# Reading a minibinder interface on a GNAT family N-acetyltransferase

A helical glutamate was the most distinctive residue of this site on a GNAT family N-acetyltransferase: it paired with a binder arginine while hydrophobic side chains from a neighboring binder helix lay against it. All structures and effects on binding described here were computed, and none was measured.

Target sequence: MTITIKPYQKLDKEAVLELSIQAWSPVFPKMEKGVPKFVYDNFYPQGWEKRQINDLTAVLNEESQFAWLAFLEEELVGWIHIRLHPEDKMGEIYILAVAPRYQRQGIGKALMTYACDQIKQKGMEMVMVETGGDLGHAPARKTYENFGFEQWPVARYFKKL

Starting minibinder, 92 residues: SDALRKAIMATPAFQRWNKKYAPLLARQVAMMDDPGASISSAEAKAIAKEYRKLRAELRAIFKDLGLEPVDAIIQFVRIRNYLEAEYREANQ

Here is the predicted structure of the unmutated complex.
Amino acid sequence: MTITIKPYQKLDKEAVLELSIQAWSPVFPKMEKGVPKFVYDNFYPQGWEKRQINDLTAVLNEESQFAWLAFLEEELVGWIHIRLHPEDKMGEIYILAVAPRYQRQGIGKALMTYACDQIKQKGMEMVMVETGGDLGHAPARKTYENFGFEQWPVARYFKKL
Amino acid sequence: SDALRKAIMATPAFQRWNKKYAPLLARQVAMMDDPGASISSAEAKAIAKEYRKLRAELRAIFKDLGLEPVDAIIQFVRIRNYLEAEYREANQ
């Protein structure tokens, strides 16, 4: 089957939001177990699904020119969103989601390859991606390492007041 | 957390809608599970058109039930996940 990558269109918003919630449904329960409860409760008081939909809606409304969709035949199977940091000559893979039933079929690699080409064409010299260190994000970390990303280790700490 | 999904799925409007959606979902799941499966471009376009029509109908049902747009997205994903799991269990 051939993967087709097309620019995001406003008519795609509902499908992109649905796909993203589907893709992240295995992730968030595992991440919740791996972070302090007071942190999770403050970030997701109405649930992670609502928070993610609101955040993604803002991104798709404000930064739509930086989003691309992957199709197998006529089915949306993944999408990617980039950001540019020209002062650092750095692009960013801000969002990457692949439908769970299509994972491990090269869709993520195709989307990242396309994004890197776009970032390079815009004059950037490197690309960055962030992911979590928790168990829910372990598949993402492996994906980026297999694609050739080199780690800059960081830690994020929280204190309850 | 299942209570709203169960309530929606129990409504007559949803049940009438699902009689149309369930065969489409079953076809999509069956094609995904067969690595040699392929369909023509015309068939793919027809399936996509039918899905968009059914999704629009469901959107209207969710609105009539009083769901905000964000909750409608969440509940559709939860419903689809439930229906896929149910289909796969029935066909093992």

That glutamate was the target's Glu18. From binder helix 4, Val70, Ile73, Ile74, Phe76 and Val77 covered it and the surrounding patch, including target Leu17, Ile21 and Ile53. Binder helix 3 offered Arg55 and Arg59 to acidic side chains, while Met32 on helix 2 rested against the target's loop residue Arg101.

Each round changed the template, meaning the best design up to that point.

## Round 1: R59N

The predicted affinity of the R59N variant came out about even with the template's. On binder helix 3, Arg59 had formed a salt bridge with target Glu14, and asparagine replaced it with a hydrogen bond. A positive charge therefore seemed dispensable here. The template stayed as it was.

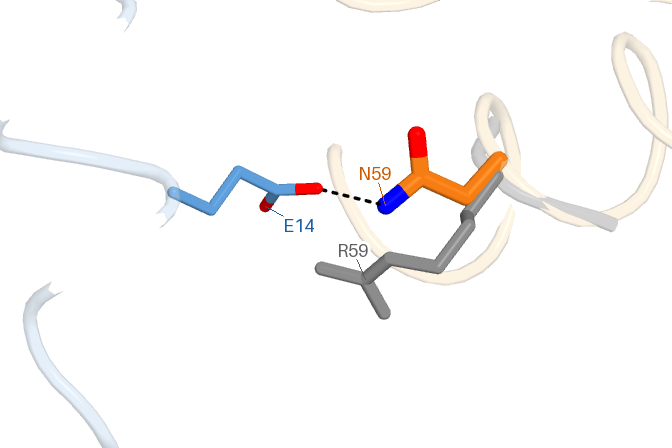
R59N beside target Glu14, with the old side chain in gray, the new one in orange and target residues in blue. Each close-up shows one of several predicted models, with close polar atoms joined by dashes; some don't hold up in repeat predictions, and the text doesn't count them.

## Round 2: A44P

For A44P, the predicted change in binding was essentially none. Ala44 on binder helix 3 had only grazed target Glu73, whereas proline sat against it. Proline can strain a helix, but any cost or benefit here left no net effect, and the change was not kept.

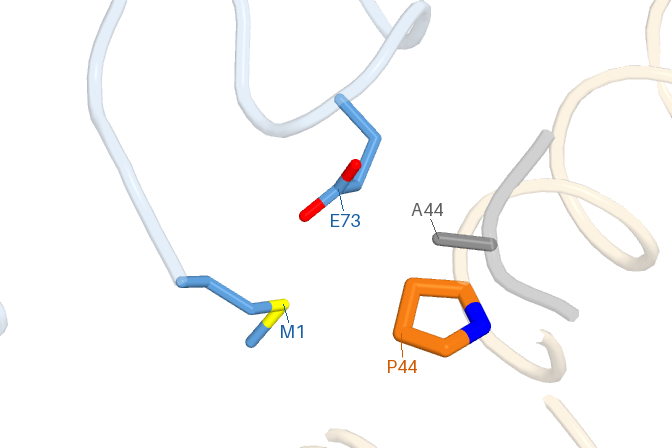
A44P near target Met1 and Glu73, with the old binder laid onto the new pose.

## Round 3: R55K and V70L

The computed verdict on R55K with V70L was an equivalent binder. Arg55 on helix 3 had bridged target Glu14 and Glu18, while lysine reached only Glu18. On helix 4, Leu70 kept valine's contact with target Ile53 but lost Lys50, and binder Val77 slipped off Glu18. These losses appeared tolerable together, but neither change was carried forward.

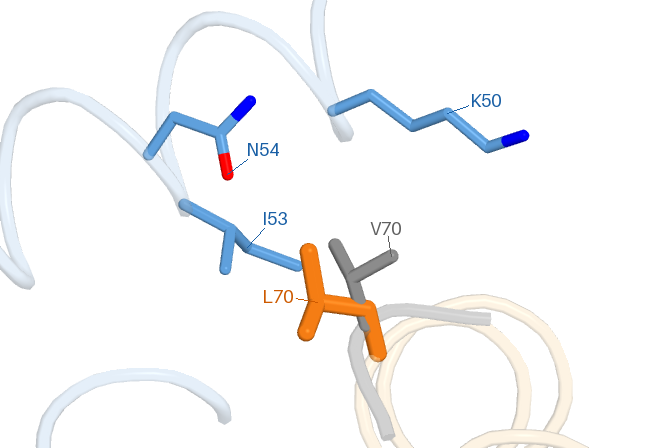
V70L with target Lys50, Ile53 and Asn54.

## Round 4: V77F

Carrying V77F, the binder was predicted to bind far worse than the template. Val77 on helix 4 had nestled against target Glu18, Ile21 and Gln22. Phenylalanine held Ile21 and Gln22 but traded Glu18 for Ser25. A likely explanation was that the closely apposed helices had room for a compact valine and little more. Valine stayed.

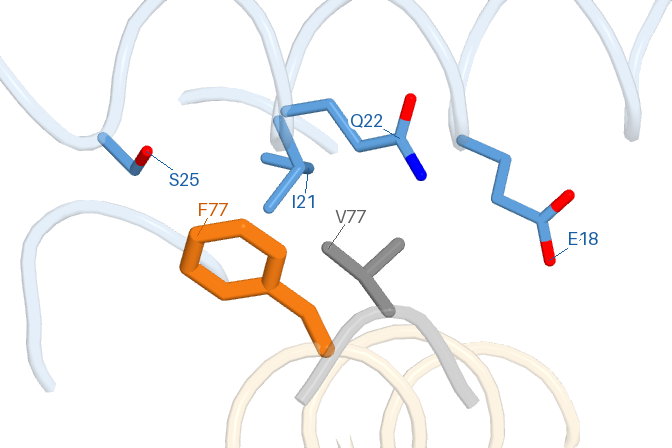
V77F among target Glu18, Ile21, Gln22 and Ser25.

## Round 5: E84K

E84K was worth a look because it hardly moved predicted binding. Glu84 on binder helix 4 had formed a salt bridge with target Arg101, and lysine found no lasting partner. Binder Arg80 also ceased to sit near Arg101, so relief of that repulsion may have offset the lost attraction. The template kept Glu84.

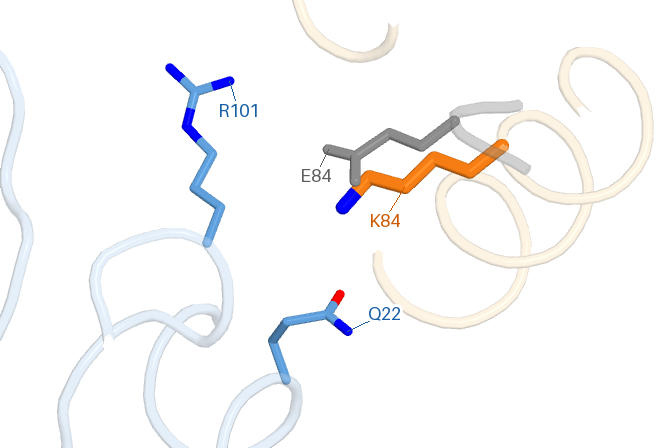
E84K with target Gln22 and Arg101.

## Round 6: Y51A

Set against the template, the Y51A variant came out ahead in modelled affinity. Neither tyrosine nor alanine at this helix 3 position touched the target consistently, so direct contacts did not explain the gain. Nearby, binder Ala48 came to rest on target Glu74, suggesting that removing the ring let the helix settle differently. This variant became the template.

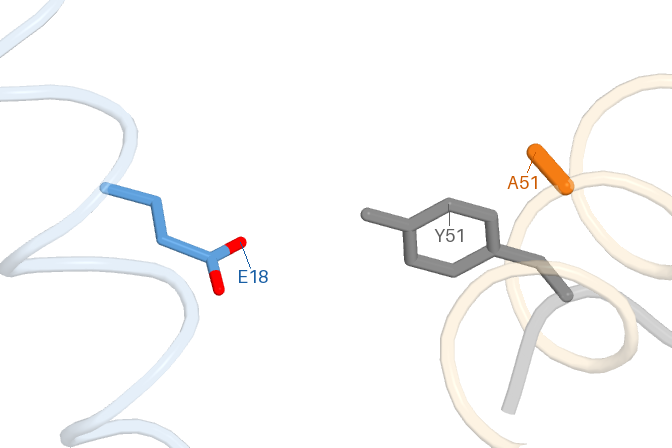
Y51A shown with target Glu18.

## Round 7: M32R

The computed effect of M32R on binding was negligible. Met32 on helix 2 had leaned on target Arg101. Arginine kept that contact, reached target Tyr102 and formed a salt bridge with Glu75, but also put positive charge beside Arg101. Meanwhile, binder Ser41 and Arg52 lost their polar links to target Glu73 and Glu74, respectively. Gains and losses plausibly cancelled, and Met32 remained.

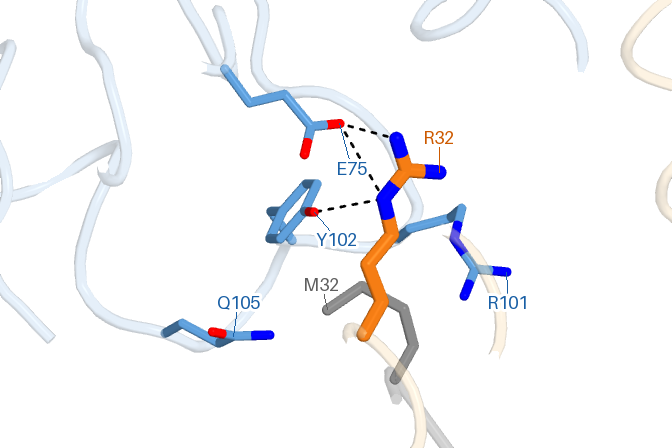
M32R among target Glu75, Arg101, Tyr102 and Gln105.

## Round 8: A26S and E84T

For A26S with E84T, the prediction was a binder on a par with the template. Position 26 on helix 2 and position 84 on helix 4 lacked stable target contacts both before and after, since Glu84's earlier salt bridge was already absent in this template. Binder Lys45 picked up a contact with target Glu73, to no evident benefit. Neither change was retained.

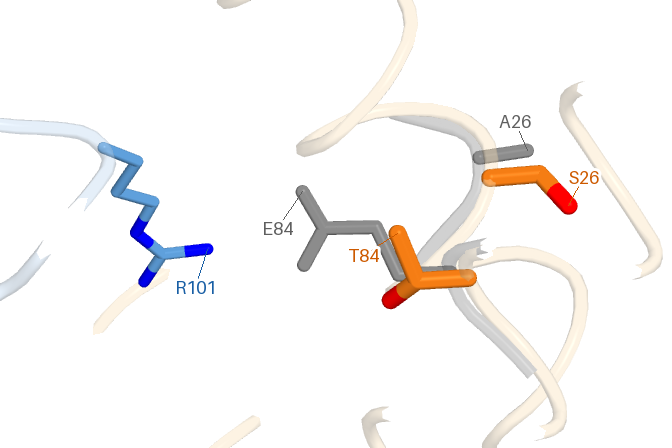
E84T and A26S shown with target Arg101.

## Round 9: M32D and V77W

With M32D and V77W, the binder was expected to bind much more weakly than the template. Asp32 stayed against target Arg101, as methionine had, and added a salt bridge. Trp77 kept valine's partners and added a hydrogen bond to the backbone of target Glu18.

Elsewhere, binder Arg59 gained a salt bridge to Glu18, but Ala44, Ala48 and Arg52 lost contacts with the target's Glu73 and Glu74 loop. Given round 4, bulk at position 77 was the likelier cause, although the changes were not separated. Both were dropped.

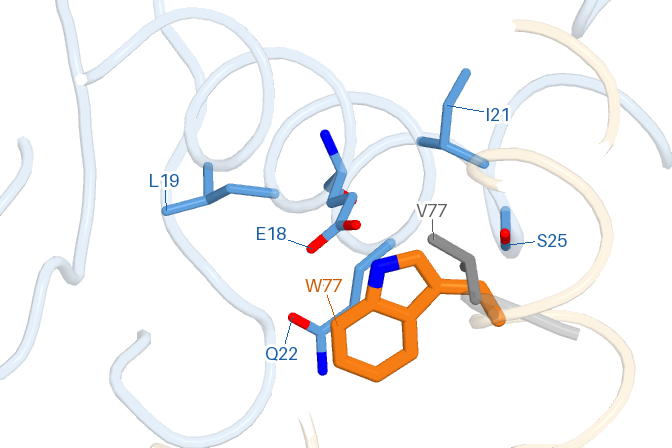
V77W among target Glu18, Leu19, Ile21, Gln22 and Ser25.

## Round 10: R59V and I74Q

R59V with I74Q deserved attention because the pair impaired predicted binding. Val59 only brushed target Glu14, where arginine had made a salt bridge, though binder Arg55 now lay against that glutamate. Ile74 on helix 4 had covered target Glu49, Lys50 and Ile53, whereas glutamine touched only Glu49, with a hydrogen bond.

Since position 59 had given up its charge harmlessly in round 1, lost hydrophobic packing at 74 was a reasonable suspect, but valine at 59 could also have contributed. The template was unchanged.

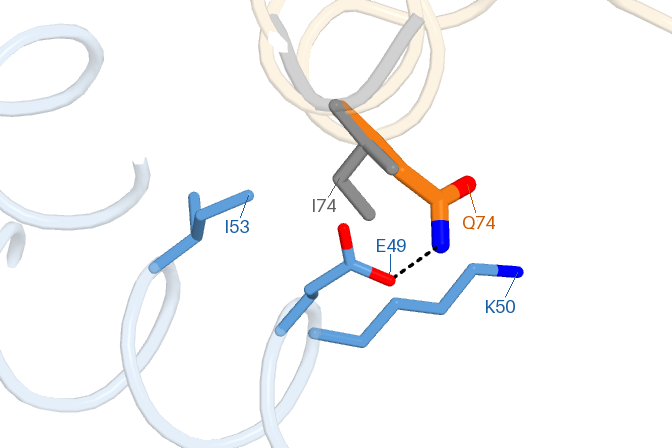
I74Q with target Glu49, Lys50 and Ile53.

## Round 11: I73L and R78S

In predicted affinity, the variant with I73L and R78S fell far behind the template. Both changes lay on helix 4. Leu73 met the same target residues as isoleucine, namely Leu17, Glu18 and Ile53, while Ser78 lost arginine's salt bridge to target Glu49 and found no replacement. Binder Arg52 also lost its hydrogen bond to the backbone of target Glu74.

Leucine's different branching, serine's short reach, or both could have been responsible. Neither was kept.

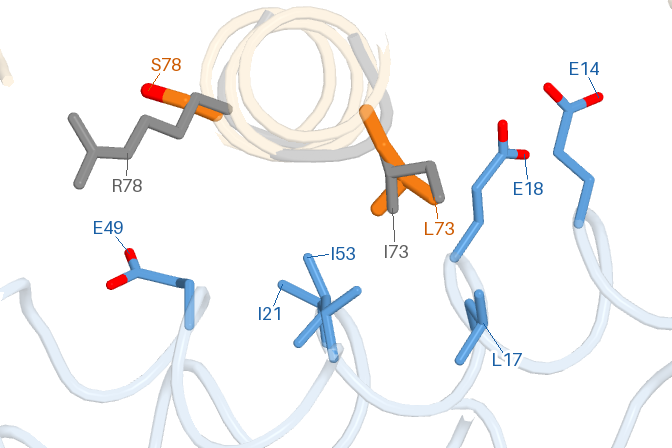
I73L and R78S with target Glu14, Leu17, Glu18, Ile21, Glu49 and Ile53.

## Round 12: R59K and I73A

For R59K with I73A, the modelled change in binding was a large decrease. Lys59 preserved the salt bridge to target Glu14. Ala73, however, lost target Leu17 and scarcely reached Glu18 and Ile53, and binder Ala44 and Ala48 came away from target Glu73 and Glu74. An underfilled hydrophobic patch was the natural reading, although I73A was not tested alone. The template stood.

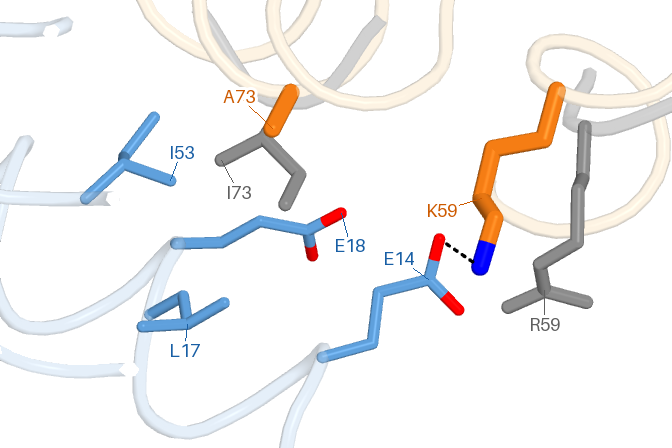
I73A and R59K with target Glu14, Leu17, Glu18 and Ile53.

## Round 13: R78H

The predicted verdict on R78H was a comparable binder. Histidine exchanged arginine's salt bridge with target Glu49 for a hydrogen bond, and binder Arg52 lost its polar links to target Glu74. Arginine thus seemed unnecessary at 78, though it remained open whether some contact with Glu49, which serine had lacked, was needed. Arg78 stayed.

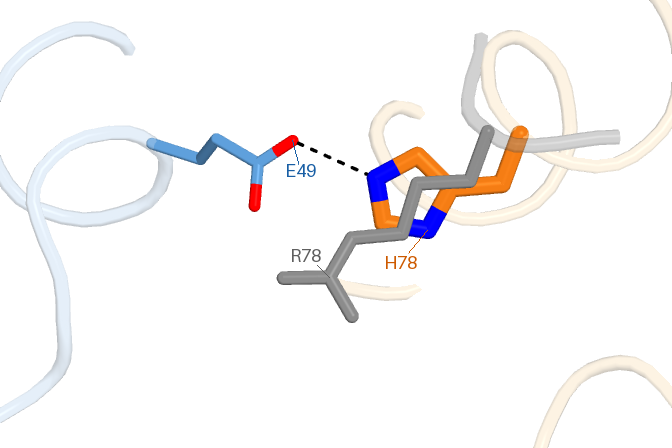
R78H beside target Glu49.

## Round 14: V77K

Carrying V77K, the binder was computed to bind far less well than the template. Lysine retained valine's contacts with target Ile21 and Gln22, lost Glu18, and added a hydrogen bond to Ser25 and a salt bridge to Glu49. Those polar links apparently could not pay for fitting a long, charged side chain into a snug space. The change was discarded.

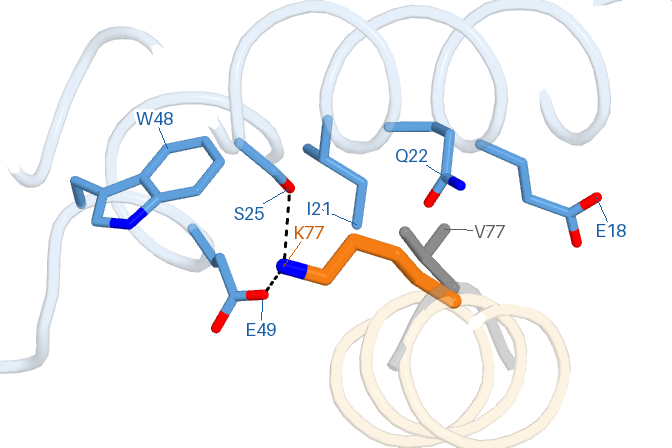
V77K among target Glu18, Ile21, Gln22, Ser25, Trp48 and Glu49.

## Round 15: K49R and R59H

K49R with R59H merited a look because the pair improved predicted binding. On helix 3, Lys49 had lacked a regular partner, while arginine formed a salt bridge with target Glu74. His59 gave up arginine's bridge to target Glu14 for a hydrogen bond to Glu18, and binder Glu84 regained its bridge to target Arg101.

Both new side chains suited an acidic surface, and neither could be credited alone. Both entered the template.

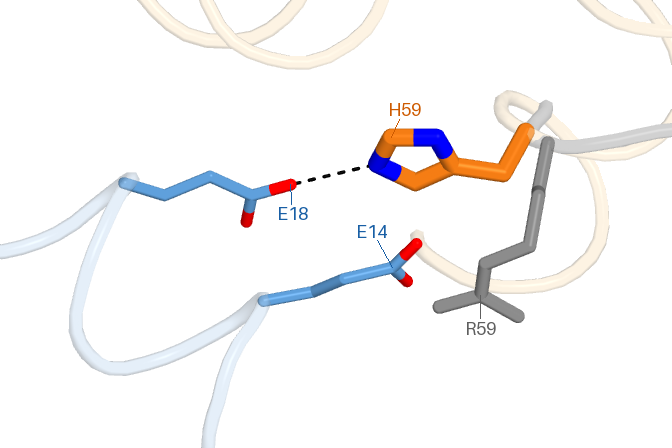
R59H with target Glu14 and Glu18.

## Round 16: R52V

The expected affinity of the R52V variant came out ahead of the template's. Arg52 on helix 3 had held target Glu74 through a salt bridge and a backbone hydrogen bond, whereas valine lay against Glu74 and Glu75.

Other contacts shifted too. Binder Gln28 met target Arg101, Ile39 met target Thr2, and the Ala37 backbone hydrogen-bonded to target Gln105. Binder Ser41 and Ala44 let go of target Glu73, and Lys45 left Glu74. The shorter side chain may have let this part of the binder seat more favorably. R52V was kept.

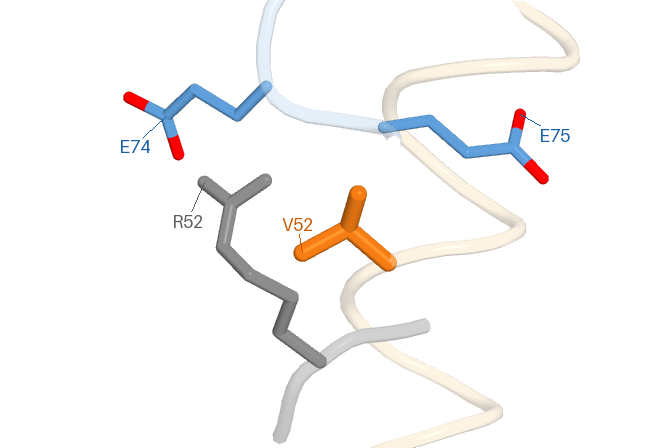
R52V beside target Glu74 and Glu75.

## What the predictions favor

The best design combined K49R, Y51A, R52V and R59H. It was predicted to bind far better than the start, and its interface was modelled with confidence.

Final sequence: SDALRKAIMATPAFQRWNKKYAPLLARQVAMMDDPGASISSAEAKAIAREAVKLRAELHAIFKDLGLEPVDAIIQFVRIRNYLEAEYREANQ

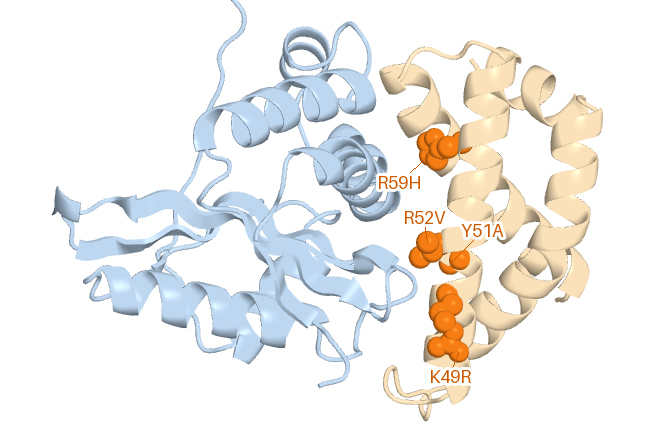
The whole final complex, with the target in pale blue, the binder in pale orange and side chains that differ from the start as orange spheres.

The predictions favored a closely fitted hydrophobic face on binder helix 4: Ile73 against target Leu17, Glu18 and Ile53, Ile74 against Glu49 and Ile53, and Val77 against Glu18, Ile21 and Gln22. The case for compact valine at 77 was the clearest, because 73 and 74 were only changed alongside other positions.

On helix 3, they favored small side chains at 51 and 52, together with hydrogen-bond donors facing the target's glutamates. In the final model, binder Arg49 paired with target Glu73, having shifted from Glu74, while Arg55 and His59 engaged Glu18. The binder's loop added Ile39 against target Thr2, Ile3, Gln105 and Ile107. Binder positions 32, 44, 59, 78 and 84 each tolerated a single change.

The things to avoid were bulky or long charged residues at 77 and, less certainly, shrinking or reshaping Ile73, making 74 polar, or leaving 78 too short to reach target Glu49. Extra salt bridges and hydrogen bonds did not rescue predicted binding once the compact fit at 77 was gone.